# Side chains at a minibinder's interface with an MBL fold metallo-hydrolase

The target is an MBL fold metallo-hydrolase from Clostridia.

Target sequence: MEQKSYAVLVSNAGVFVFHKGVKILLDGLYKDLGRNFTDLPAWAWELMKKGKGELANVAYLLFSHSHYDHYYSPYFMDYMTANQVKGICFPPIDDTMGLATAEAGFADKIIKFDKNNEALLEQGIKLKMFTTRHVDKKYYDVPNQCFRLDLDGVRLAFLSDVDYYEEDFAKEIDFTADIAFVTPIFYNHPKGRKILRDIIKAKEIIIYHLPSPEDDRFMYFKMAQRDAEKYAQEGEKVLIWNQSGQNISF

Starting minibinder: GESEEEKFRDKSVEAFFKLLLSKNSKEYEKVVKENKELLSLFYDDEDLEKILEVYKEYGDKGGHDVVK

Co-folded model of the target and the binder:
């Protein structure tokens, strides 16, 4: 019997995906630098940087954008010294000195996307990328890469810190998904809910990019819970992921 | 064109980010005072008081970085 596929929260917006022996890590090499989110757990990072544990030797590393709570170049570089990675989708803007160096050092591992922003990975995994601006006008000059993984017909969309900018979403021919990972702000805004319903059409919504409960100084969980209760429609399942290890199998 | 509700919600998200990026309790209180109606879409008065206590305890240790 084949192993079930699954997605599991590392923390924040860091998600690990497993499918047919293939490991994928999205936004999972980061350090929030003590701001308002949870750092990558130290015990997990100590194993990862030595090439040990379940989060070691991922085949594909995907990064939505260059903010430190999604991509931290020193951690990426340390990970690459001890781990066998096959493909990398780097953040789209070099916002630090380390990003330009990392891209030059690993050019042969950069995932190549076709004219439809699609790439075929191992075991028939289809990856699609869609880039538009980061949420809030202060960050409109920060591009955010949204990813969709198609795992034998089960589609997972990871939006990260994307803006609810419907004009750009409407230009995408197909970004439909079964399960969508969105931030609390994306779900709170009526434009974000409209995109989820009319364009992505996901019936299962995971609100992620929350700190763990002990770090939730800005009450993100209470806000997300209230919004899920208030705005979920019949036929929608809304989940909130704020603890490492929360997962879904399919 | 955006509706008046959508424009109000856009301003509320701007206020939310201003709140998160406040460097200290004094700046936090100013943002709350100036944006009370907008921030009510995210927080009730009890929440705003709890967050103020965080700023009094932790806000001077580095503030919030604009890198998210």
């Amino acid at each position: 019997m084949e192993q079930k596929s699954y997605a599991v929260l590392v923390s924040n917006a860091g998600v690990f995906v497993f499918h047919k022996g293939v490991k994928i890590l999205l936004d999972g090499l980061y350090k929030d630098l003590g701001r308002n989110f949870t750092d990558l757990p130290a015990w997990a990072w100590e194993l990862m940087k030595k090439g040990k544990g379940e989060l070691a030797n991922v085949a594909y590393l995907l990064f939505s954008h260059s903010h430190y709570d999604h991509y931290y170049s020193p951690y990426f570089m340390d990970y690459m010294t001890a781990n066998q990675v096959k493909g990398i989708c780097f953040p789209p803007i070099d916002d630090t000195m380390g990003l330009a160096t990392a891209e030059a050092g690993f050019a042969d591992k950069i995932i190549k996307f076709d004219k439809n922003n699609e790439a075929l990975l191992e075991q028939g995994i289809k990856l699609k990328m869609f880039t538009t601006r980061h949420v809030d006008k202060k960050y409109y000059d920060v591009p955010n890469q949204c990813f969709r993984l198609d795992l034998d017909g089960v589609r997972l969309a990871f939006l990260s810190d994307v803006d609810y900018y419907e004009e750009d979403f409407a230009k995408e021919i197909d970004f439909t998904a079964d399960i969508a990972f969105v931030t609390p702000i994306f779900y709170n805004h009526p434009k974000g809910r409209k995109i989820l319903r009319d364009i992505i059409k996901a019936k299962e919504i995971i609100i992620y990019h929350l700190p763990s409960p002990e770090d939730d100084r800005f009450m993100y969980f209470k806000m997300a819970q209230r919004d899920a209760e208030k705005y979920a429609q019949e036929g929608e399942k809304v989940l909130i992921w704020n603890q490492s290890g929360q997962n879904i199998s399919f | 064109g955006e509706s008046e509700e959508e424009k109000f919600r856009d301003k509320s998200v701007e206020a939310f980010f201003k709140l998160l990026l406040s460097k200290n309790s004094k700046e936090y209180e100013k943002v709350v005072k100036e944006n009370k109606e907008l921030l009510s879409l995210f927080y009730d008065d009890e929440d705003l008081e709890k967050i103020l206590e965080v700023y009094k305890e932790y806000g001077d240790k580095g503030g919030h970085d604009v890198v998210k």

All structures here are computed rather than measured, so read every effect on binding as a prediction.

## Helix 1 and the C-terminal loop

Step 1. Is the F17L variant expected to keep, gain or lose binding to the target?

Prediction: Likely to lose binding. In the binder's helix 1, F17 rests against target V135, D136 and Y139. With leucine there, the binder cannot be placed reliably, which suggests that this patch needs the broader aromatic ring. The starting design remains the parent sequence, the best so far and the basis for the next mutation.

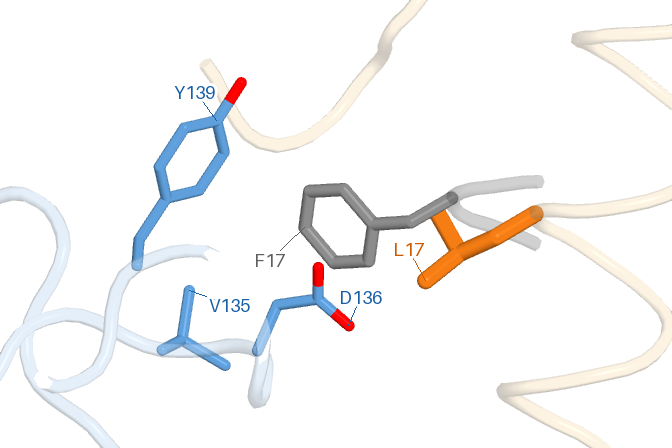
F17L beside target V135, D136 and Y139, with the old side chain gray, the new one orange and target residues blue. Dashes in these pictures mark polar contacts in a single prediction; the text follows the consensus of the predictions, so the two can differ.

Step 2. Does L20M/D65E strengthen or weaken the modelled complex?

Prediction: Does neither. On helix 1, methionine keeps leucine's contact with target Y220 but loses F218. In the C-terminal loop, the longer glutamate forms a salt bridge with target R35, which aspartate only grazed. The effects may be small or may cancel, and neither mutation is kept.

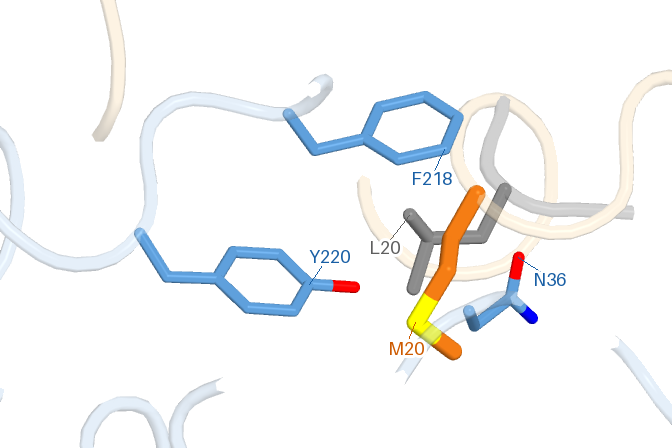
L20M with target N36, F218 and Y220.

Step 3. Is the L21H/D65N/K68F variant expected to bind more tightly than the parent sequence?

Prediction: Yes, far more tightly. Binder K68 had no stable partner, whereas F68 nestles among target F37, T183, P184, I185 and Y220, and its backbone hydrogen-bonds to H134. Binder H21 adds a hydrogen bond to target D136, and the backbone of N65 bonds to target N36.

The binder also shifts, gaining salt bridges to target K222 and R226 while its N-terminal end leaves target K191. A ring in a largely hydrophobic pocket is a plausible explanation, but no single mutation can be credited. All three are carried forward.

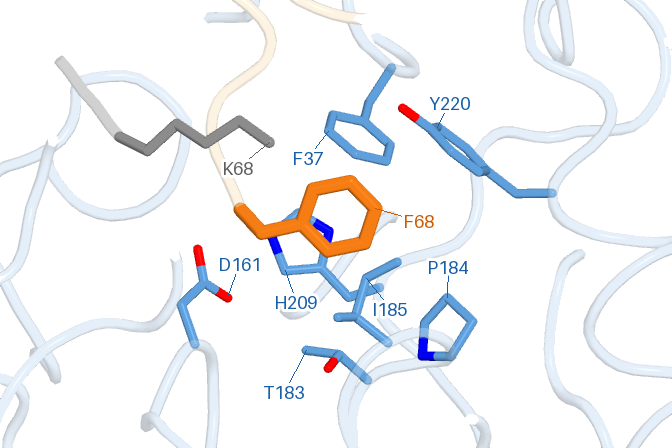
K68F among target F37, T183, P184, I185 and Y220, with the old binder laid onto the new pose.

Step 4. Is the V13K/F16Y variant predicted to be a poorer binder than the parent sequence?

Prediction: Yes, a far poorer binder. On helix 1, V13 skims target Y164 and H189, and F16 lies against target I185. The variant has no dependable pose from which to read new contacts. A charge or a hydroxyl may be costly to bury on this face of the helix. Both mutations are dropped.

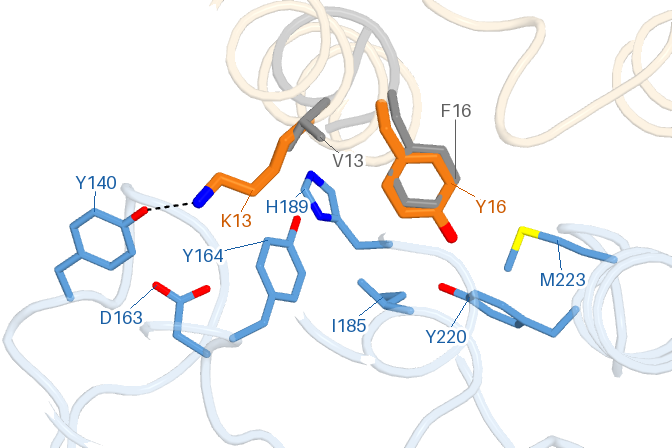
V13K/F16Y with target Y164, I185, H189, Y220 and M223.

## Charged and aromatic positions on helices 3 and 1

Step 5. Verdict on D47Y?

Prediction: Strongly detrimental. D47, on the binder's helix 3, touches target M219 and forms salt bridges with K222 and R226. Tyrosine leaves the binder's placement uncertain, perhaps because a bulky neutral ring cannot replace a compact acid beside these positive charges. D47 stays.

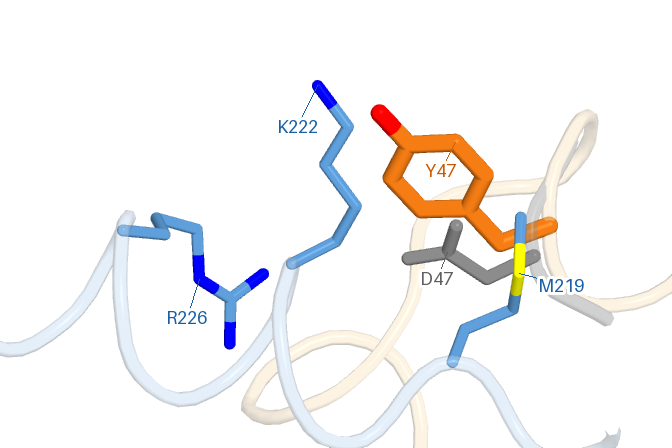
D47Y with target M219, K222 and R226.

Step 6. Should the F17H variant be expected to keep, gain or lose binding?

Prediction: Likely to lose a great deal. Histidine preserves the contact with target D136 and even adds a hydrogen bond to it, while binder V67 parts from target H67. Together with F17L, this suggests that the position needs both a broad ring and a nonpolar surface. F17 is retained.

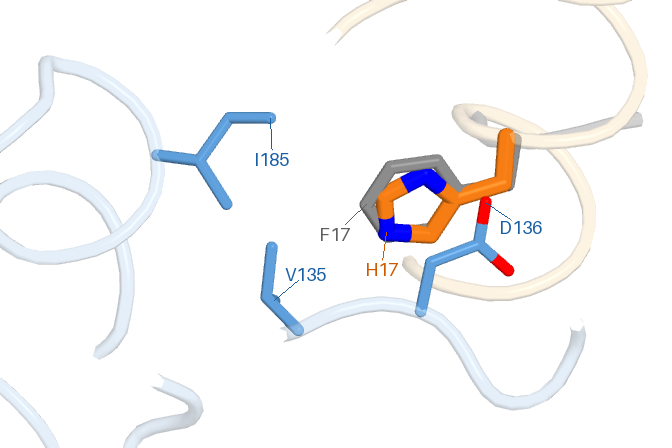
F17H with target V135, D136 and I185.

Step 7. Does E14M strengthen or weaken the modelled complex?

Prediction: Weakens it greatly. E14 on helix 1 forms a salt bridge with target K137, whereas neutral methionine only brushes target D136. The binder regains contact with target K191 but loses hydrogen bonds to D136 and N188 and a salt bridge to K222. The charge pair may therefore help seat the whole binder, and E14 stays.

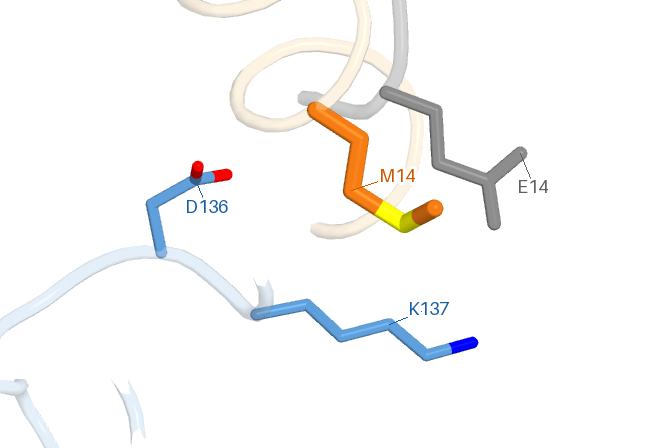
E14M with target D136 and K137.

Step 8. Is the R9A variant expected to bind more tightly than the parent sequence?

Prediction: Yes, more tightly. Alanine gives up arginine's hydrogen bonds to target N188 but still sits against H189 and P190. Nearby, binder E2 recovers its salt bridge with target K191, and binder E5 meets target P190. A small side chain may let the start of helix 1 settle closer. R9A joins the parent sequence.

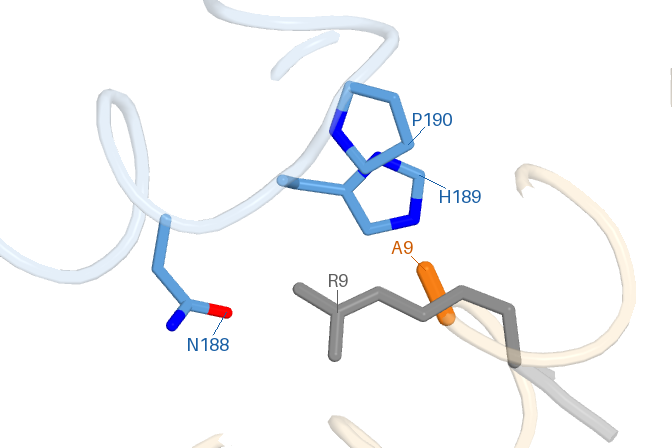
R9A with target N188, H189 and P190.

## Across the helices and into the C-terminal loop

Step 9. Is the Y55F/Y58A/H64R variant predicted to be a poorer binder than the parent sequence?

Prediction: No, a roughly equivalent binder. F55 on helix 3 and R64 in the following loop both preserve packing against target F218. Binder A58 loses the tyrosine's contact with target R217, and binder V66 leaves target N36. Those contacts seem dispensable in this combination, but the mutations are not adopted.

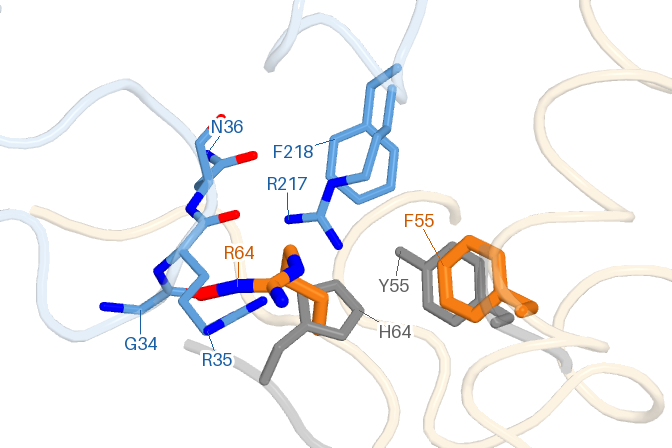
Y55F/H64R with target R35, N36, R217 and F218.

Step 10. Verdict on A9S/N65D?

Prediction: Neutral. Serine on helix 1 touches target H189 and P190 as alanine does, consistent with a small residue suiting this spot. In the loop, aspartate loses the backbone hydrogen bond to target N36, while helix 1 gains packing against target I185 and M223. The parent sequence stands.

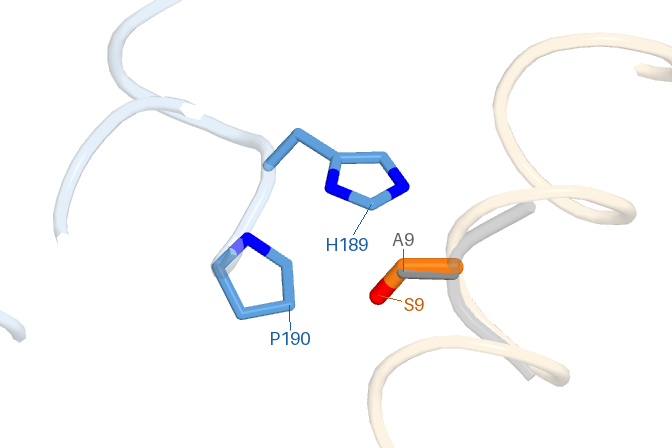
A9S with target H189 and P190.

Step 11. Would you expect F17L/I51L to keep, gain or lose binding?

Prediction: Likely to lose binding. Binder L17 holds on to target D136 but loses the ring's contacts with V135 and I185. On helix 3, L51 meets target F218 and M219 as isoleucine did. Elsewhere, target K222 loses its salt bridge with binder D44 and lies near the like-charged binder K50. Step 1 makes F17L the likelier cause, although I51L may contribute. Neither is kept.

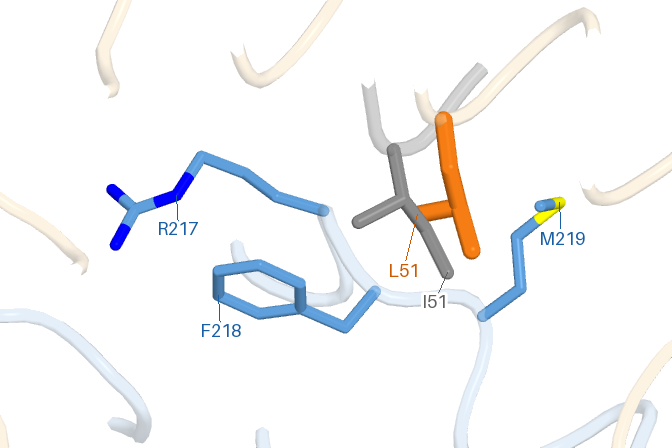
I51L with target R217, F218 and M219.

Step 12. Does L41K/V54L strengthen or weaken the modelled complex?

Prediction: Does neither. Lysine on helix 2 adds side-chain hydrogen bonds to target N188, while leucine on helix 3 keeps target R217 but loses F218. Binder D44 and D47 also lose their salt bridges to target R226. Gains and losses may balance, and the parent sequence is unchanged.

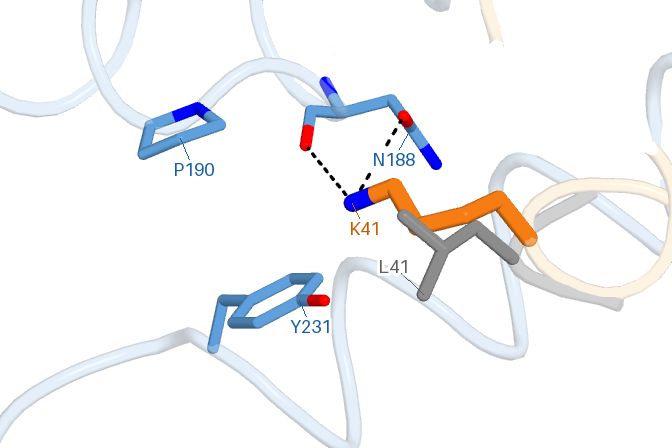
L41K with target N188, P190 and Y231.

Step 13. Is the H21E/N65S/V67H variant expected to bind more tightly than the parent sequence?

Prediction: No, about as tightly. On helix 1, E21 trades the hydrogen bond to target D136 for a salt bridge with K138, at the price of sitting near D136's negative charge. In the loop, S65 preserves the backbone bond to target N36, and the new histidine hydrogen-bonds to the target's own H67. New polar contacts may only repay the cost of displacing water. None of these mutations is kept.

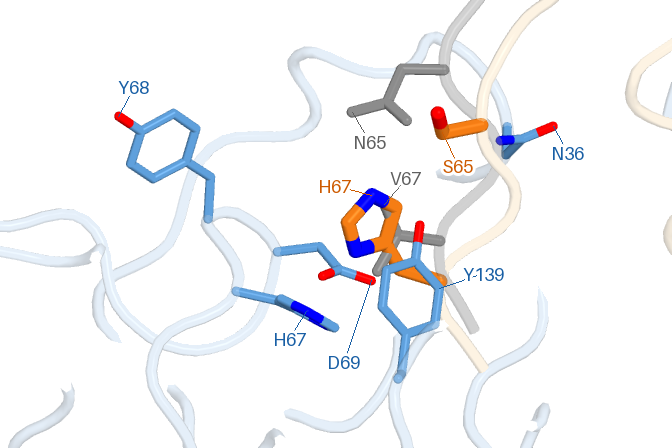
N65S/V67H with target N36, H67, D69 and Y139.

Step 14. Is the H64T/F68W variant predicted to be a poorer binder than the parent sequence?

Prediction: No, it is a better binder. At the binder's C-terminus, W68 keeps the contacts with target F37, P184, I185, H209 and Y220 and also reaches T183. Its side chain hydrogen-bonds to target Y220, and its backbone now bonds to target H67 as well as H134. Binder T64 gives up target F218 and only grazes R35.

The larger ring, with its hydrogen-bond donor, plausibly suits the pocket better, though its effect is not separated from that of H64T. Both are carried forward.

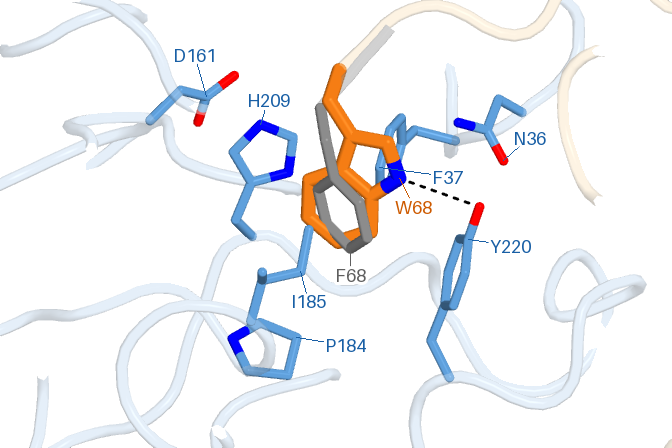
F68W among target F37, P184, I185, H209 and Y220.

## The N-terminal end, facing target H189 and K191

Step 15. Verdict on D10V?

Prediction: Detrimental. D10 on helix 1 hydrogen-bonds to target H189 through both backbone and side chain, and forms a salt bridge with K191. Valine scarcely reaches H189, and binder V67 loses its backbone bond to target N36. A branched, nonpolar side chain seems ill suited to this polar spot, so D10 stays.

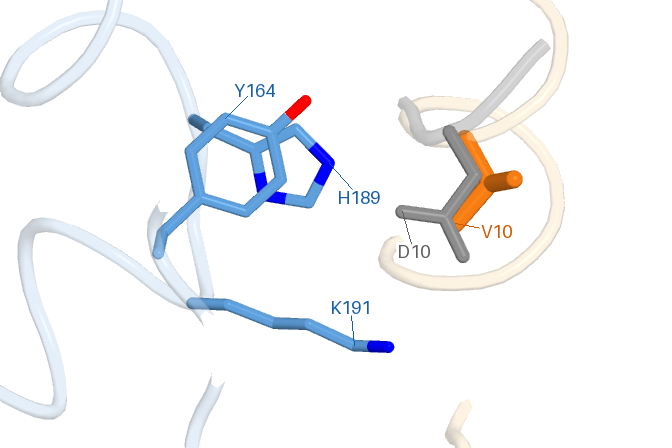
D10V with target Y164, H189 and K191.

Step 16. Is the D10S variant expected to keep, gain or lose binding?

Prediction: Likely to keep it. Serine loses the salt bridge with target K191 but preserves the hydrogen bonding to H189. Set beside valine, this suggests that bonding to H189 matters more than charge, although added packing against target I185 and Y139 may help. D10S is not adopted.

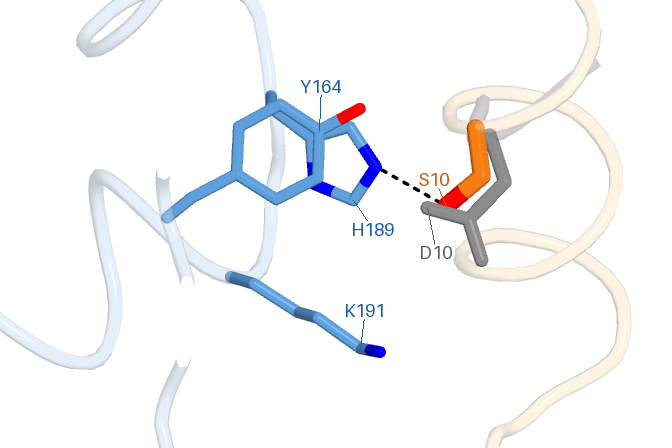
D10S with target Y164, H189 and K191.

Step 17. Does E2Y strengthen or weaken the modelled complex?

Prediction: Does neither. E2, in the binder's N-terminal loop, forms a salt bridge with target K191, which tyrosine hardly contacts. A charge pair so near the chain's end may be too mobile to contribute much. The parent sequence is retained.

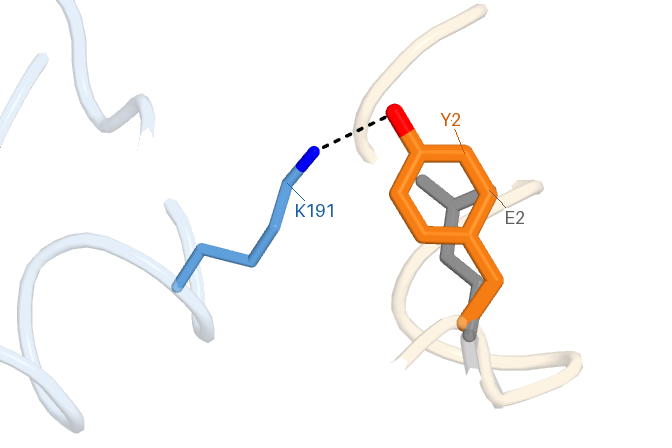
E2Y with target K191.

## The whole interface

The best design is the one from step 14. It differs from the start by R9A/L21H/H64T/D65N/K68W and is predicted to bind far better, with a confidently modelled interface.

Final sequence: GESEEEKFADKSVEAFFKLLHSKNSKEYEKVVKENKELLSLFYDDEDLEKILEVYKEYGDKGGTNVVW

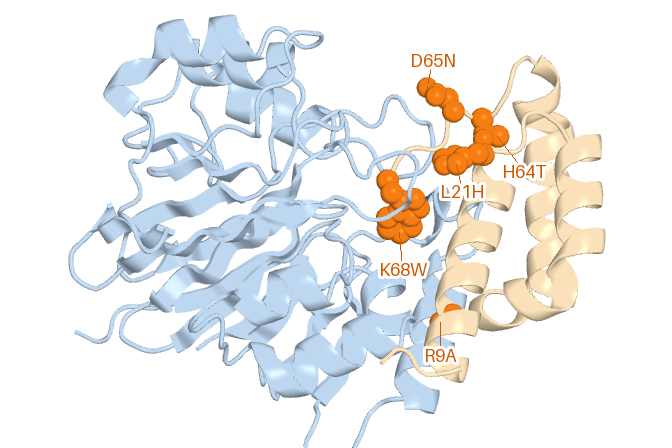
The whole final complex, with the target pale blue, the binder pale orange and side chains that differ from the start as orange spheres.

The predictions favor designs with a large aromatic residue at binder position 68, in the pocket lined by target F37, P184, I185, H209 and Y220. The best has tryptophan, though each gain there comes alongside other mutations. On helix 1, they favor phenylalanine at 17, glutamate at 14 opposite target K137, a small residue at 9, and a short hydrogen-bonding residue at 10 for target H189. On helix 3, they favor aspartate at 47, facing target K222 and R226. Binder F16, L20, F42 and I51 supply hydrophobic packing across target I185, F218, M219, Y220 and M223, though none is tested alone.

Binder positions 2, 21, 55, 58, 65 and 67 appear more forgiving, mostly on the evidence of combined mutations. The predictions disfavor leucine or histidine at 17, bulky neutral replacements for the acids at 14 and 47, valine at 10, and the more polar V13K/F16Y pair. Nor do they consistently reward extra hydrogen bonds: a side chain's size and polarity also need to suit the patch it faces.